Designing a minibinder against a hemerythrin-like protein

The target, a hemerythrin-like domain-containing protein from Bacillales (possibly just one domain of it): MGPPPIGCMGMMQEFEGRRKLCPALEKLKDEHLALAEQMNELVHLANNLKATAEPTKRKKGLTELHELASSFRAELEKHSRREEEDLYPLMANYIEREMGPIAVMEEEHDLIHESLMSFMRIVEKEKSEPVEIEAVHTHLLKSIEILMEHFFKEESVLFPMAEYVLSDAEKEQLRVLFQA

The starting binder, 71 residues long: DDDDDRAYAERMLDRMREALRGGDAAGYREFLDLFFELERYKVRNGVSDDIVDRAFDEAFEALFEAFRKRR

Co-folded model of the target and the binder:
């Protein structure tokens, strides 16, 4: 299983120690790691699918890919809701919501959701009418690239910004909310 | 070489401040591009933290000031 592009992952590791994050923000960062592990498994399955010529094994591979991608999408949505419903509204007490960092991140959440939805539709189509396994692989890799860049922006800029502006009480509020 | 790295960091900080002048999403996106270009430069060239940290700290201050809620 290959990791996401090495430069992207390496930069995430290099930025980790720049600013200490409170437990709530560390949990969001930990969720990024767990999601990245799922992305690596998705890439592994897509690579195996691309390398497999036998039709029965390809169909089984598409089913496995679809099942893991569905689970991944559900976990990603749960993660994104923590940000949009809990984190961003608290940040919006201090930061302009409509024209800056929060707005850009919310726009990227929409882009990511649209990209993953398009990928899932291709996988579902290939299960019924297998036409181009290469398209499945290409769309997955594109979706992962967008998402990894998004995580990197959050970890490198948005989370440190949140750490700076949120009160200790708000950080504790998030910690409690994220344990539910 | 430290002097060159420090000068580069200062130029990138100036560009990041200019990108933020408009206070809008386009400026923020340009700020991010420049911020990450400086981070990549630091990693590729093995630049020590104390040479570039001031530029990053000032960049964060500029970012907060550009988008902080005024009321």

The target's site has a hydrophobic middle that includes Pro101, Val104, Phe152, Val157, Pro160, Met161 and Tyr164. Around it lie the stretch from Ala92 to Gly100, the acidic Glu107 and Glu149, and a loop carrying Phe15, Arg18 and Arg19. The binder faces it with its second and third helices. Below, residues numbered 23 to 69 are the binder's, and all others are the target's. Every structure and change in binding here is a computer prediction, not a laboratory observation.

1. Q: Does Arg29→Leu/Asp53→Leu/Leu63→Val improve on the starting design? Arg29 touches Val104 and forms a salt bridge with Glu107, Asp53 pairs with Arg18, and Leu63 rests on Met161.
A: No, predicted binding declines. Both salt bridges vanish, and all three new side chains only graze the target. Leucine cannot pair with a charge, and valine is probably too short to fill the space beside Met161.

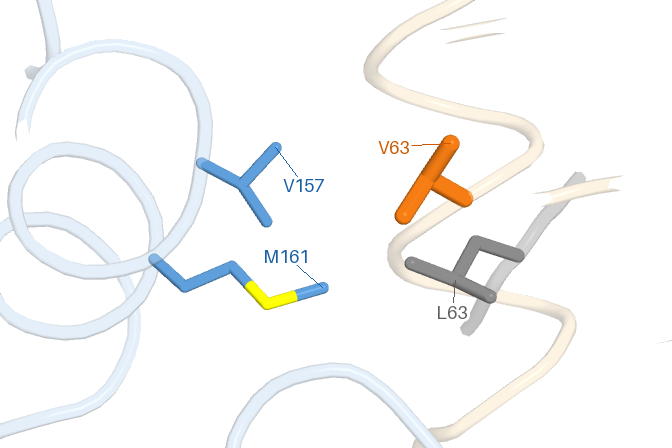
Leu63→Val near target Val157 and Met161, with the old binder laid onto the new pose (old side chain gray, new orange, target residues blue). Here and below, any dashes link polar atoms that lie close in one sampled model; only those that persist from model to model count as bonds in the text.

2. Q: Would Phe36→Tyr/Glu39→Lys/Phe56→Leu strengthen the predicted grip? Phe36 covers Phe152, Lys153, Ser156 and Val157, Glu39 has no lasting partner, and Phe56 leans on Arg18.
A: No, the modelled grip weakens. Tyr36 keeps only Phe152, Lys39 brushes Glu14, and Leu56 loses touch with the target. The likely cost is packing given up with little in return.

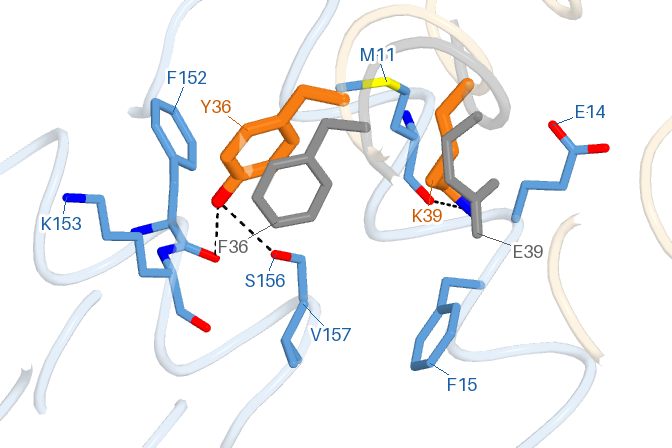
Phe36→Tyr/Glu39→Lys near target Glu14, Phe152, Lys153 and Val157.

3. Q: Is Phe35→Leu/Glu39→Asp/Leu63→Phe predicted to be a better, worse or equivalent binder? Phe35 sits against Val157 and Leu63 against Met161, while Glu39 is unengaged.
A: A far worse binder, by prediction. Leu35 hardly reaches the target, although Asp39 meets Phe152 and Phe63 spans Pro101, Val157 and Met161. Binder Phe36 trades Lys153 and Ser156 for Glu149. Redistributing bulk may unsettle the helices, and a carboxylate is a poor partner for a phenyl ring.

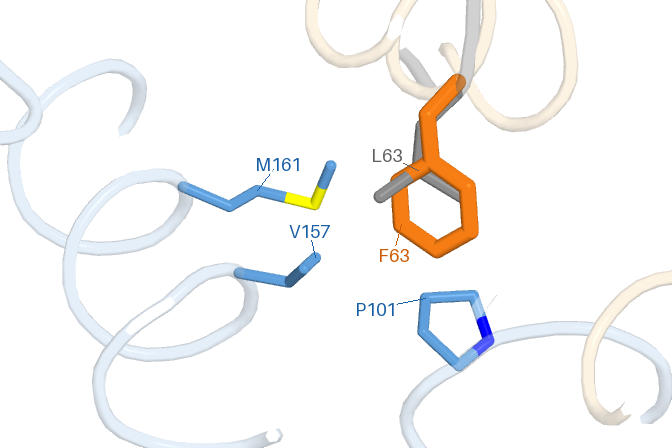
Leu63→Phe near target Pro101, Val157 and Met161, with the old binder laid onto the new pose.

4. Q: How does Asp53→Ile/Leu63→Arg/Lys69→Tyr affect computed affinity? Asp53 pairs with Arg18, Leu63 touches Met161, and Lys69, in the binder's tail, hydrogen-bonds to the backbones of Ala92 and Tyr94.
A: Predicted affinity drops sharply. No reliable bound arrangement emerges, so there are no contacts to read. One suspect is the charge of Arg63, aimed at a hydrophobic surface.

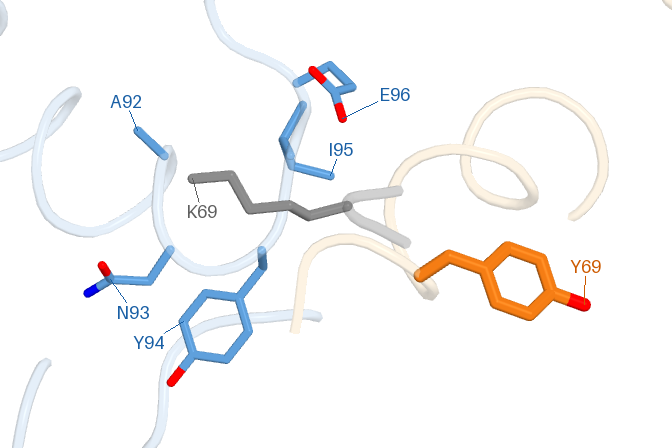
Lys69→Tyr beside target Ala92 to Glu96, with the variant laid onto the earlier pose.

5. Q: Which bin fits Phe36→Gly/Phe64→Val/Lys69→Arg: stronger, weaker or no change? Phe36 covers the patch around Phe152, Phe64 touches Ile95, Tyr164 and Val165, and Lys69 holds Ala92 and Tyr94.
A: Essentially no change is predicted, and the start remains the best design so far. Gly36 only skims Phe152, Val64 meets Met161 and Tyr164, and Arg69 keeps the hydrogen bonds while adding Ile95. Neither lost ring seems essential, though gains and losses could be cancelling.

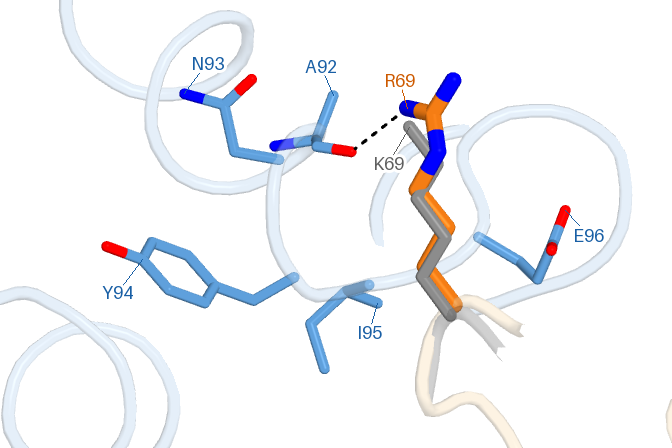
Lys69→Arg beside target Ala92, Tyr94 and Ile95.

6. Q: Compared with the best design so far, does Tyr28→Arg/Leu63→Ser/Phe67→Ile improve predicted binding? Tyr28 lies on Pro101 and Val104, and Leu63 on Met161. Phe67 covers Gly100 and Pro101 and makes a backbone hydrogen bond with Glu96.
A: No, predicted binding declines steeply, and the binder cannot be placed with confidence. Putting charged and polar groups against the hydrophobic middle while removing two rings plausibly dismantles the core of the interface.

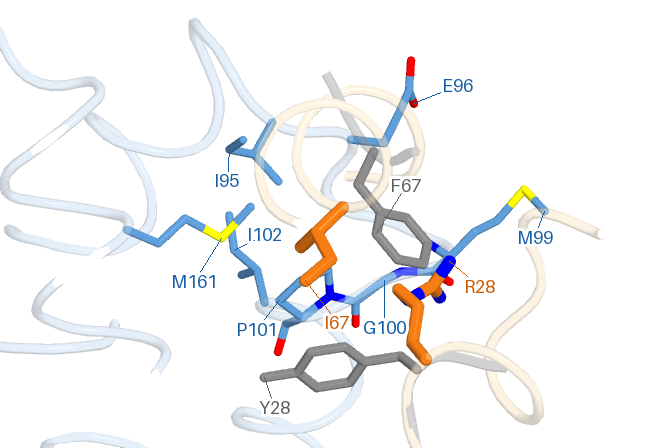
Tyr28→Arg/Phe67→Ile near target Gly100, Pro101 and Met161, with the variant laid onto the earlier pose.

7. Q: Would Tyr28→Phe/Glu39→Leu/Phe60→Ile tighten the predicted hold? Tyr28 contacts Pro101 and Val104, Glu39 has no steady contact, and Phe60 rests on Val157 and Pro160.
A: Yes, modelled binding strengthens, and all three swaps carry forward. Phe28 keeps the same partners, Leu39 reaches Phe15 and Phe152, and Ile60 adds Met161. Binder Asp57 also gains a salt bridge with Arg19. Replacing an idle charge with a hydrophobic side chain beside two target rings is an appealing explanation, but no swap is tested alone.

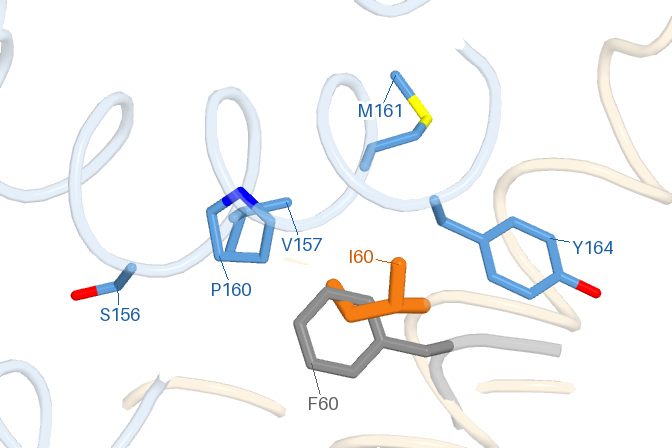
Phe60→Ile near target Val157, Pro160 and Met161.

8. Q: Is Phe28→Leu/Phe67→Leu better than, worse than or equivalent to this new design? Both rings touch Pro101, with Phe28 also on Val104 and Phe67 on Gly100.
A: Far worse in the prediction, with no trustworthy pose. Leucine is still hydrophobic, so shape probably matters: flat rings fit well against proline and glycine, and at least one of these seems necessary.

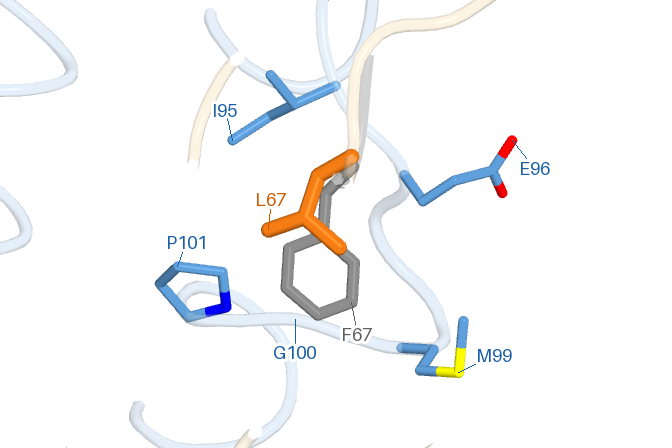
Phe67→Leu near target Glu96, Gly100 and Pro101.

9. Q: What does Phe36→Arg/Phe56→His do to predicted affinity? In the best design so far, Phe36 touches Phe152 and Lys153, and Phe56 touches Phe15.
A: Computed affinity increases, and both swaps are kept. Arg36 lies along Met11 and Phe152 and forms a salt bridge with Glu149. His56 contacts Phe15, Arg19 and Pro160 and hydrogen-bonds to the backbone of Ser156. Each combines packing with a polar interaction that phenylalanine cannot make, which may explain the gain.

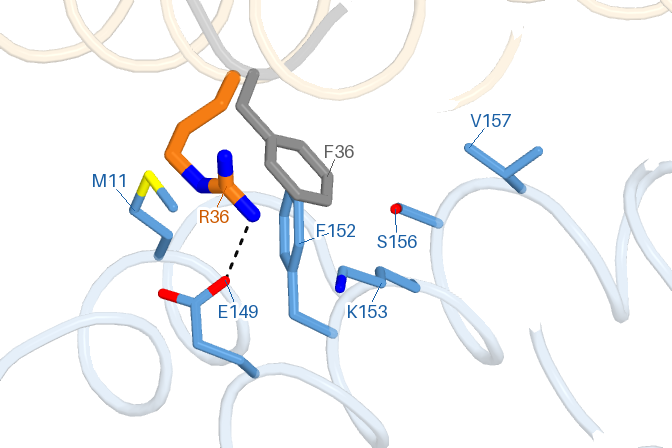
Phe36→Arg near target Met11, Glu149 and Phe152.

10. Q: Does Phe35→Ser/Asp53→Gln/Phe64→Met belong under stronger, weaker or no change? Phe35 now touches Phe15 and Ser156, Asp53 grazes Arg18 and Arg19, and Phe64 meets Tyr94, Ile95, Met161, Tyr164 and Val165.
A: Weaker, as modelled. Ser35 makes only glancing contact, Gln53 stays marginal, and Met64 lets go of Tyr94 and Ile95. Binder His56 also leaves Pro160. Thinner hydrophobic packing is the probable cause.

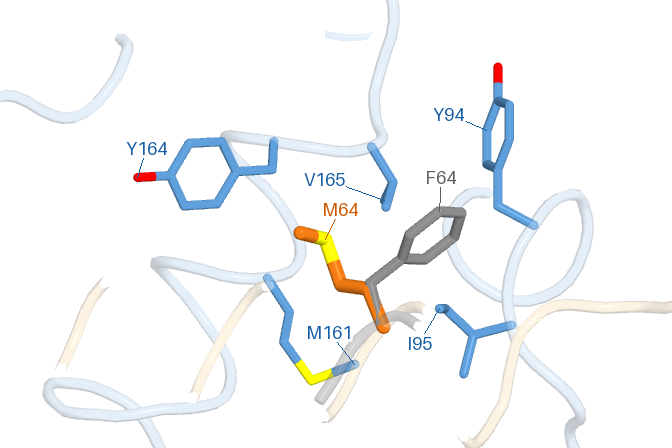
Phe64→Met near target Tyr94, Ile95, Met161 and Tyr164.

11. Q: Does Phe28→Leu/Ile60→Arg/Leu63→Met improve modelled binding? Phe28 covers Pro101, Val104 and Val157; Ile60 covers Val157, Pro160, Met161 and Tyr164; Leu63 touches Pro101 and Met161.
A: No, predicted binding declines greatly. Leu28 and Met63 still find hydrophobic partners, but Arg60 retains only Pro160, adding a hydrogen bond to the Ser156 backbone. That bond probably cannot repay the cost of a charge in so nonpolar a spot, and losing the ring at 28 may hurt too.

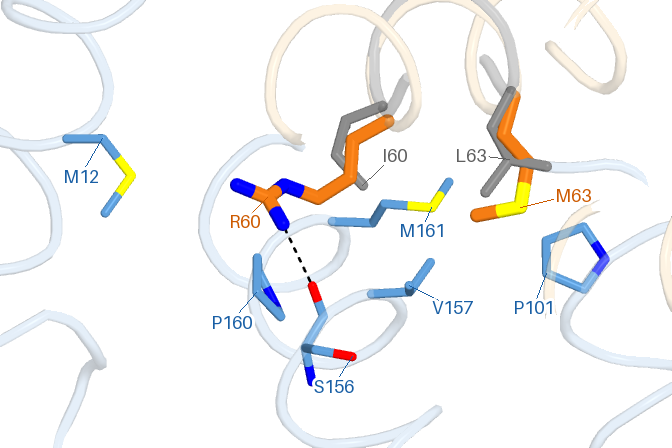
Ile60→Arg/Leu63→Met near target Ser156, Pro160 and Met161, with the old binder laid onto the new pose.

12. Q: Would Asp24→Phe/His56→Gln strengthen the modelled grip? Asp24, in a binder loop, brushes Met99, while His56 nestles among Phe15, Arg19 and Pro160 and bonds to Ser156.
A: No, the predicted grip is much weaker. Phe24 gains nothing, and Gln56 keeps the hydrogen bond but loses the packing. Binder Phe35 also slips off Phe15. This suggests the histidine ring matters beyond its bond, although a largely unused hydrophobic ring at 24 could share the blame.

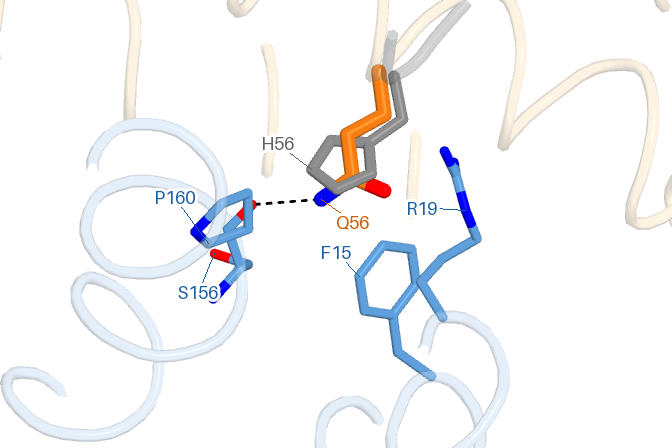
His56→Gln near target Phe15, Arg19, Ser156 and Pro160.

13. Q: Is Ala25→Val/Arg40→Val/Phe67→His better, worse or equivalent? Ala25 shares a backbone hydrogen bond with Met99, Arg40 skims Met11, and Phe67 lies across Met99, Gly100 and Pro101.
A: About equivalent by prediction, so the swaps are not kept. Val25 exchanges the bond for packing against Met99 and Val104, and Val40 stays peripheral. His67 preserves the Gly100 and Pro101 contacts and the Glu96 backbone bond, so another flat ring can apparently serve here.

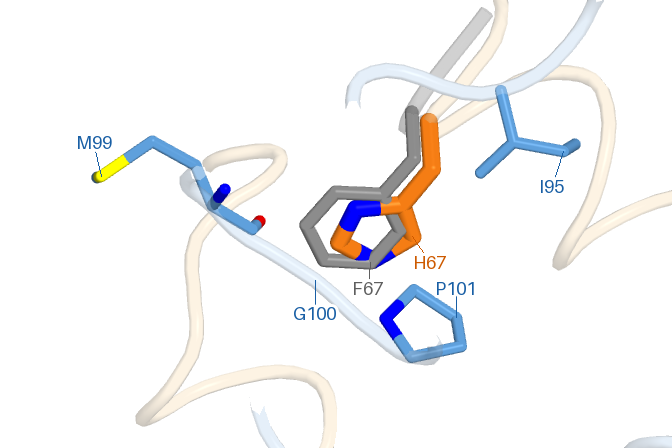
Phe67→His near target Met99, Gly100 and Pro101.

14. Q: How does predicted affinity respond to Asp53→Leu/Phe67→Ile/Lys69→Val? Asp53 sits loosely by Arg18 and Arg19, Phe67 holds Glu96 and Met99 to Pro101, and Lys69 bonds to Ala92 and Tyr94.
A: Computed affinity falls a long way, and the binder shifts. Leu53 finds Glu14, Phe15 and Arg18, but Ile67 moves to Met161, Tyr164 and Val165, and Val69 comes free. The lost hydrogen bonds at 67 and 69 probably help anchor this end.

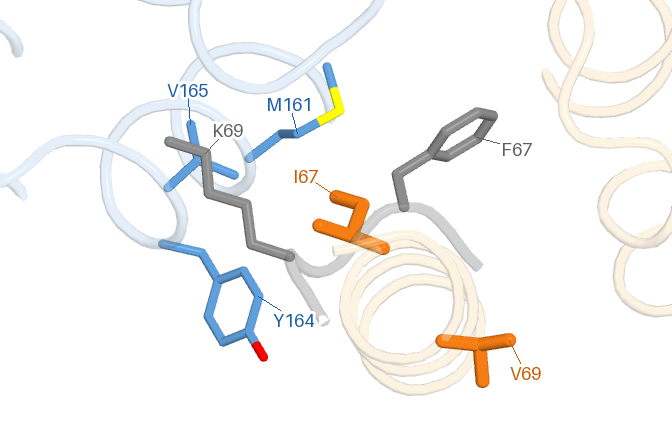
Phe67→Ile/Lys69→Val with target Met161, Tyr164 and Val165, the old binder laid onto the new pose.

15. Q: Where would you sort Phe28→Tyr/Leu39→Glu/Ile60→Phe: stronger, weaker or no change? Phe28 touches Pro101, Val104 and Val157, Leu39 meets Phe15 and Phe152, and Ile60 sits in the patch around Pro160.
A: This reversal of round 7 is predicted to be much weaker. The pose moves, Tyr28 loses Val157, Glu39 disengages, and Phe60 touches only Phe15 and Val157. The hydrophobic fit of the earlier trio appears to matter still with Arg36 and His56 present.

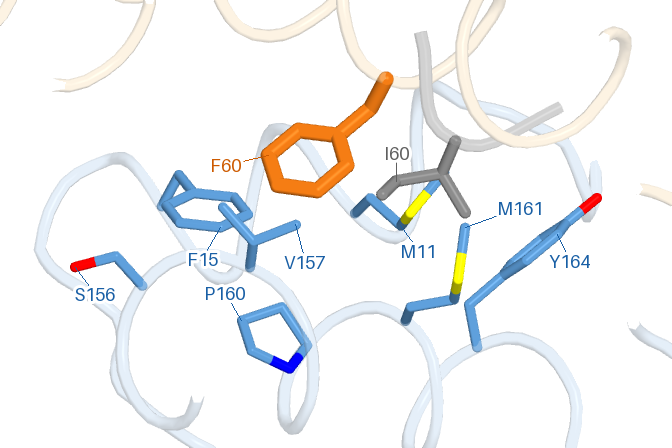
Ile60→Phe near target Phe15, Val157, Pro160 and Met161.

16. Q: Does Gly23→Ile/Leu39→Trp/Val43→Tyr improve on the best design so far? Gly23 grazes Met99, Leu39 contacts Phe15 and Phe152, and Val43 rests on Glu14.
A: No, modelled binding declines. Ile23 stays marginal, Trp39 adds Glu14, and Tyr43 keeps it. However, binder His56 loses Phe15 and its Ser156 bond, perhaps because the bulky tryptophan crowds their shared patch.

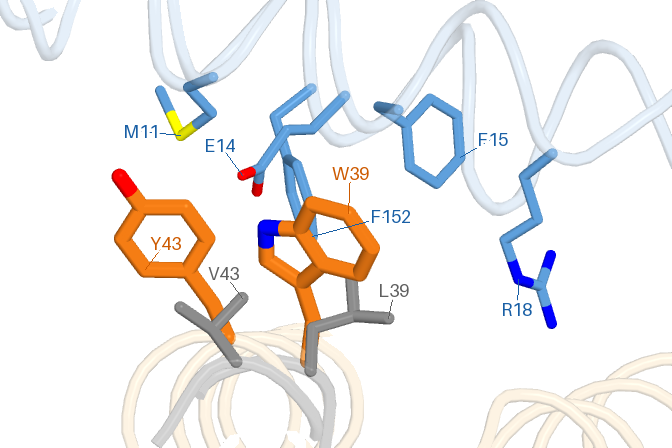
Leu39→Trp/Val43→Tyr near target Glu14, Phe15 and Phe152.

17. Q: Would Asp53→Val/Ile60→Val/Phe67→Tyr firm up the predicted grip? Asp53 brushes Arg18 and Arg19, Ile60 meets Val157, Pro160, Met161 and Tyr164, and Phe67 covers Met99 to Pro101.
A: No, the computed grip weakens. Val53 picks up Phe15, but the shorter Val60 loses Val157, and Tyr67 loses Met99. Looser central packing may outweigh a gain at the edge.

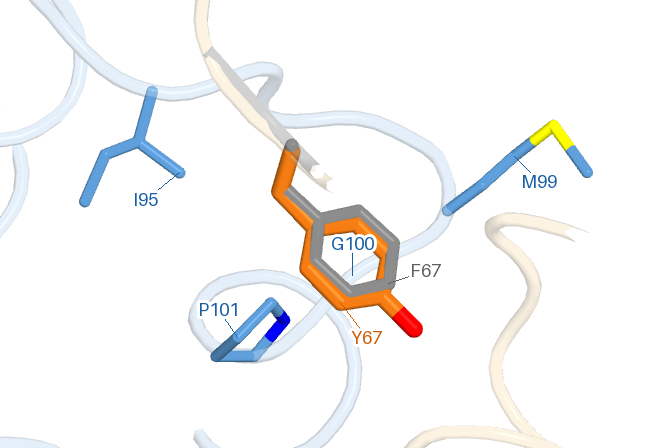
Phe67→Tyr near target Ile95, Met99, Gly100 and Pro101.

18. Q: Is Ala25→Lys/Val43→Tyr/Phe64→Val predicted to be a better, worse or equivalent binder? Ala25 bonds to the Met99 backbone, Val43 touches Glu14, and Phe64 meets Tyr94, Ile95, Met161, Tyr164 and Val165.
A: A better binder by prediction, and the swaps are kept. Lys25 retains the backbone bond, lies along Met99 and Val104, and forms a salt bridge with Glu107. Tyr43 only skims Met11 and Glu14, while Val64 keeps every partner but Tyr94. Binder Asp57 also pairs with Arg18. Lysine's long stem and charged tip plausibly help, though its effect is not isolated.

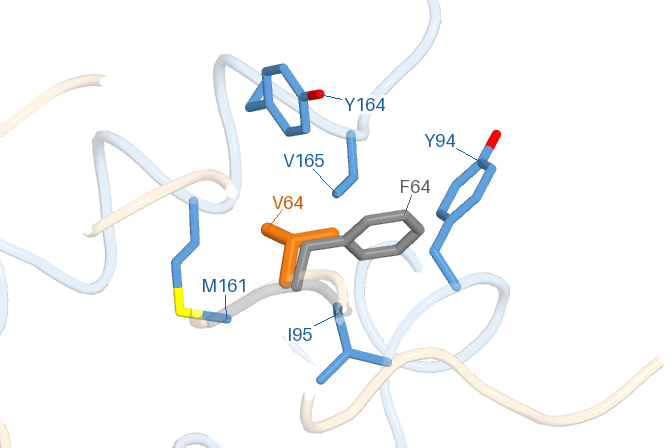
Phe64→Val near target Ile95, Met161, Tyr164 and Val165.

The best design overall combines the swaps of rounds 7, 9 and 18. It has a confidently modelled interface and is predicted to bind far better than the start.

Its sequence: DDDDDRAYAERMLDRMREALRGGDKAGFREFLDLFRELLRYKYRNGVSDDIVDRAHDEAIEALVEAFRKRR

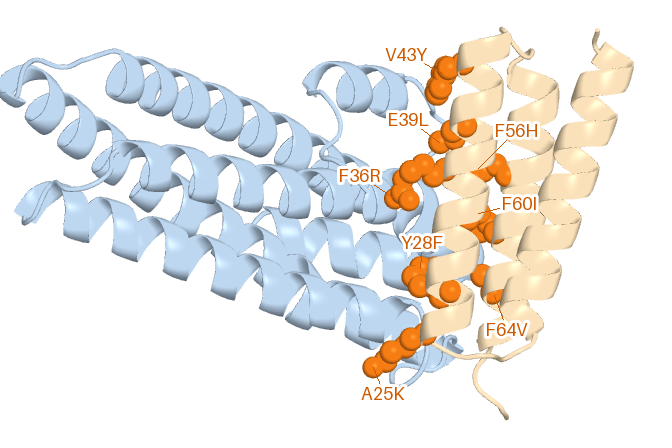
The final complex, with the target pale blue, the binder pale orange, and side chains that differ from the start as orange spheres.

The predictions favor a closely fitted hydrophobic core: flat rings at binder positions 28 and 67 against target Pro101, Ile60 and Leu63 against target Met161, and Phe35 and Leu39 against target Phe15 and Phe152. Valine is enough at 64.

Around that core, they favor side chains that both pack and make a polar bond: Lys25 with target Glu107, Arg36 with target Glu149, His56 with the backbone of target Ser156, and lysine or arginine at 69 with target Ala92 and Tyr94.

They disfavor arginine at 28, 60 or 63, aliphatic replacements for the rings at 28 and 67, a charge or tryptophan at 39, and large hydrophobic residues in the loop at 23 and 24. Every variant that replaces Leu63 also fares worse. Because the swaps always come in groups, each single-position preference remains an inference.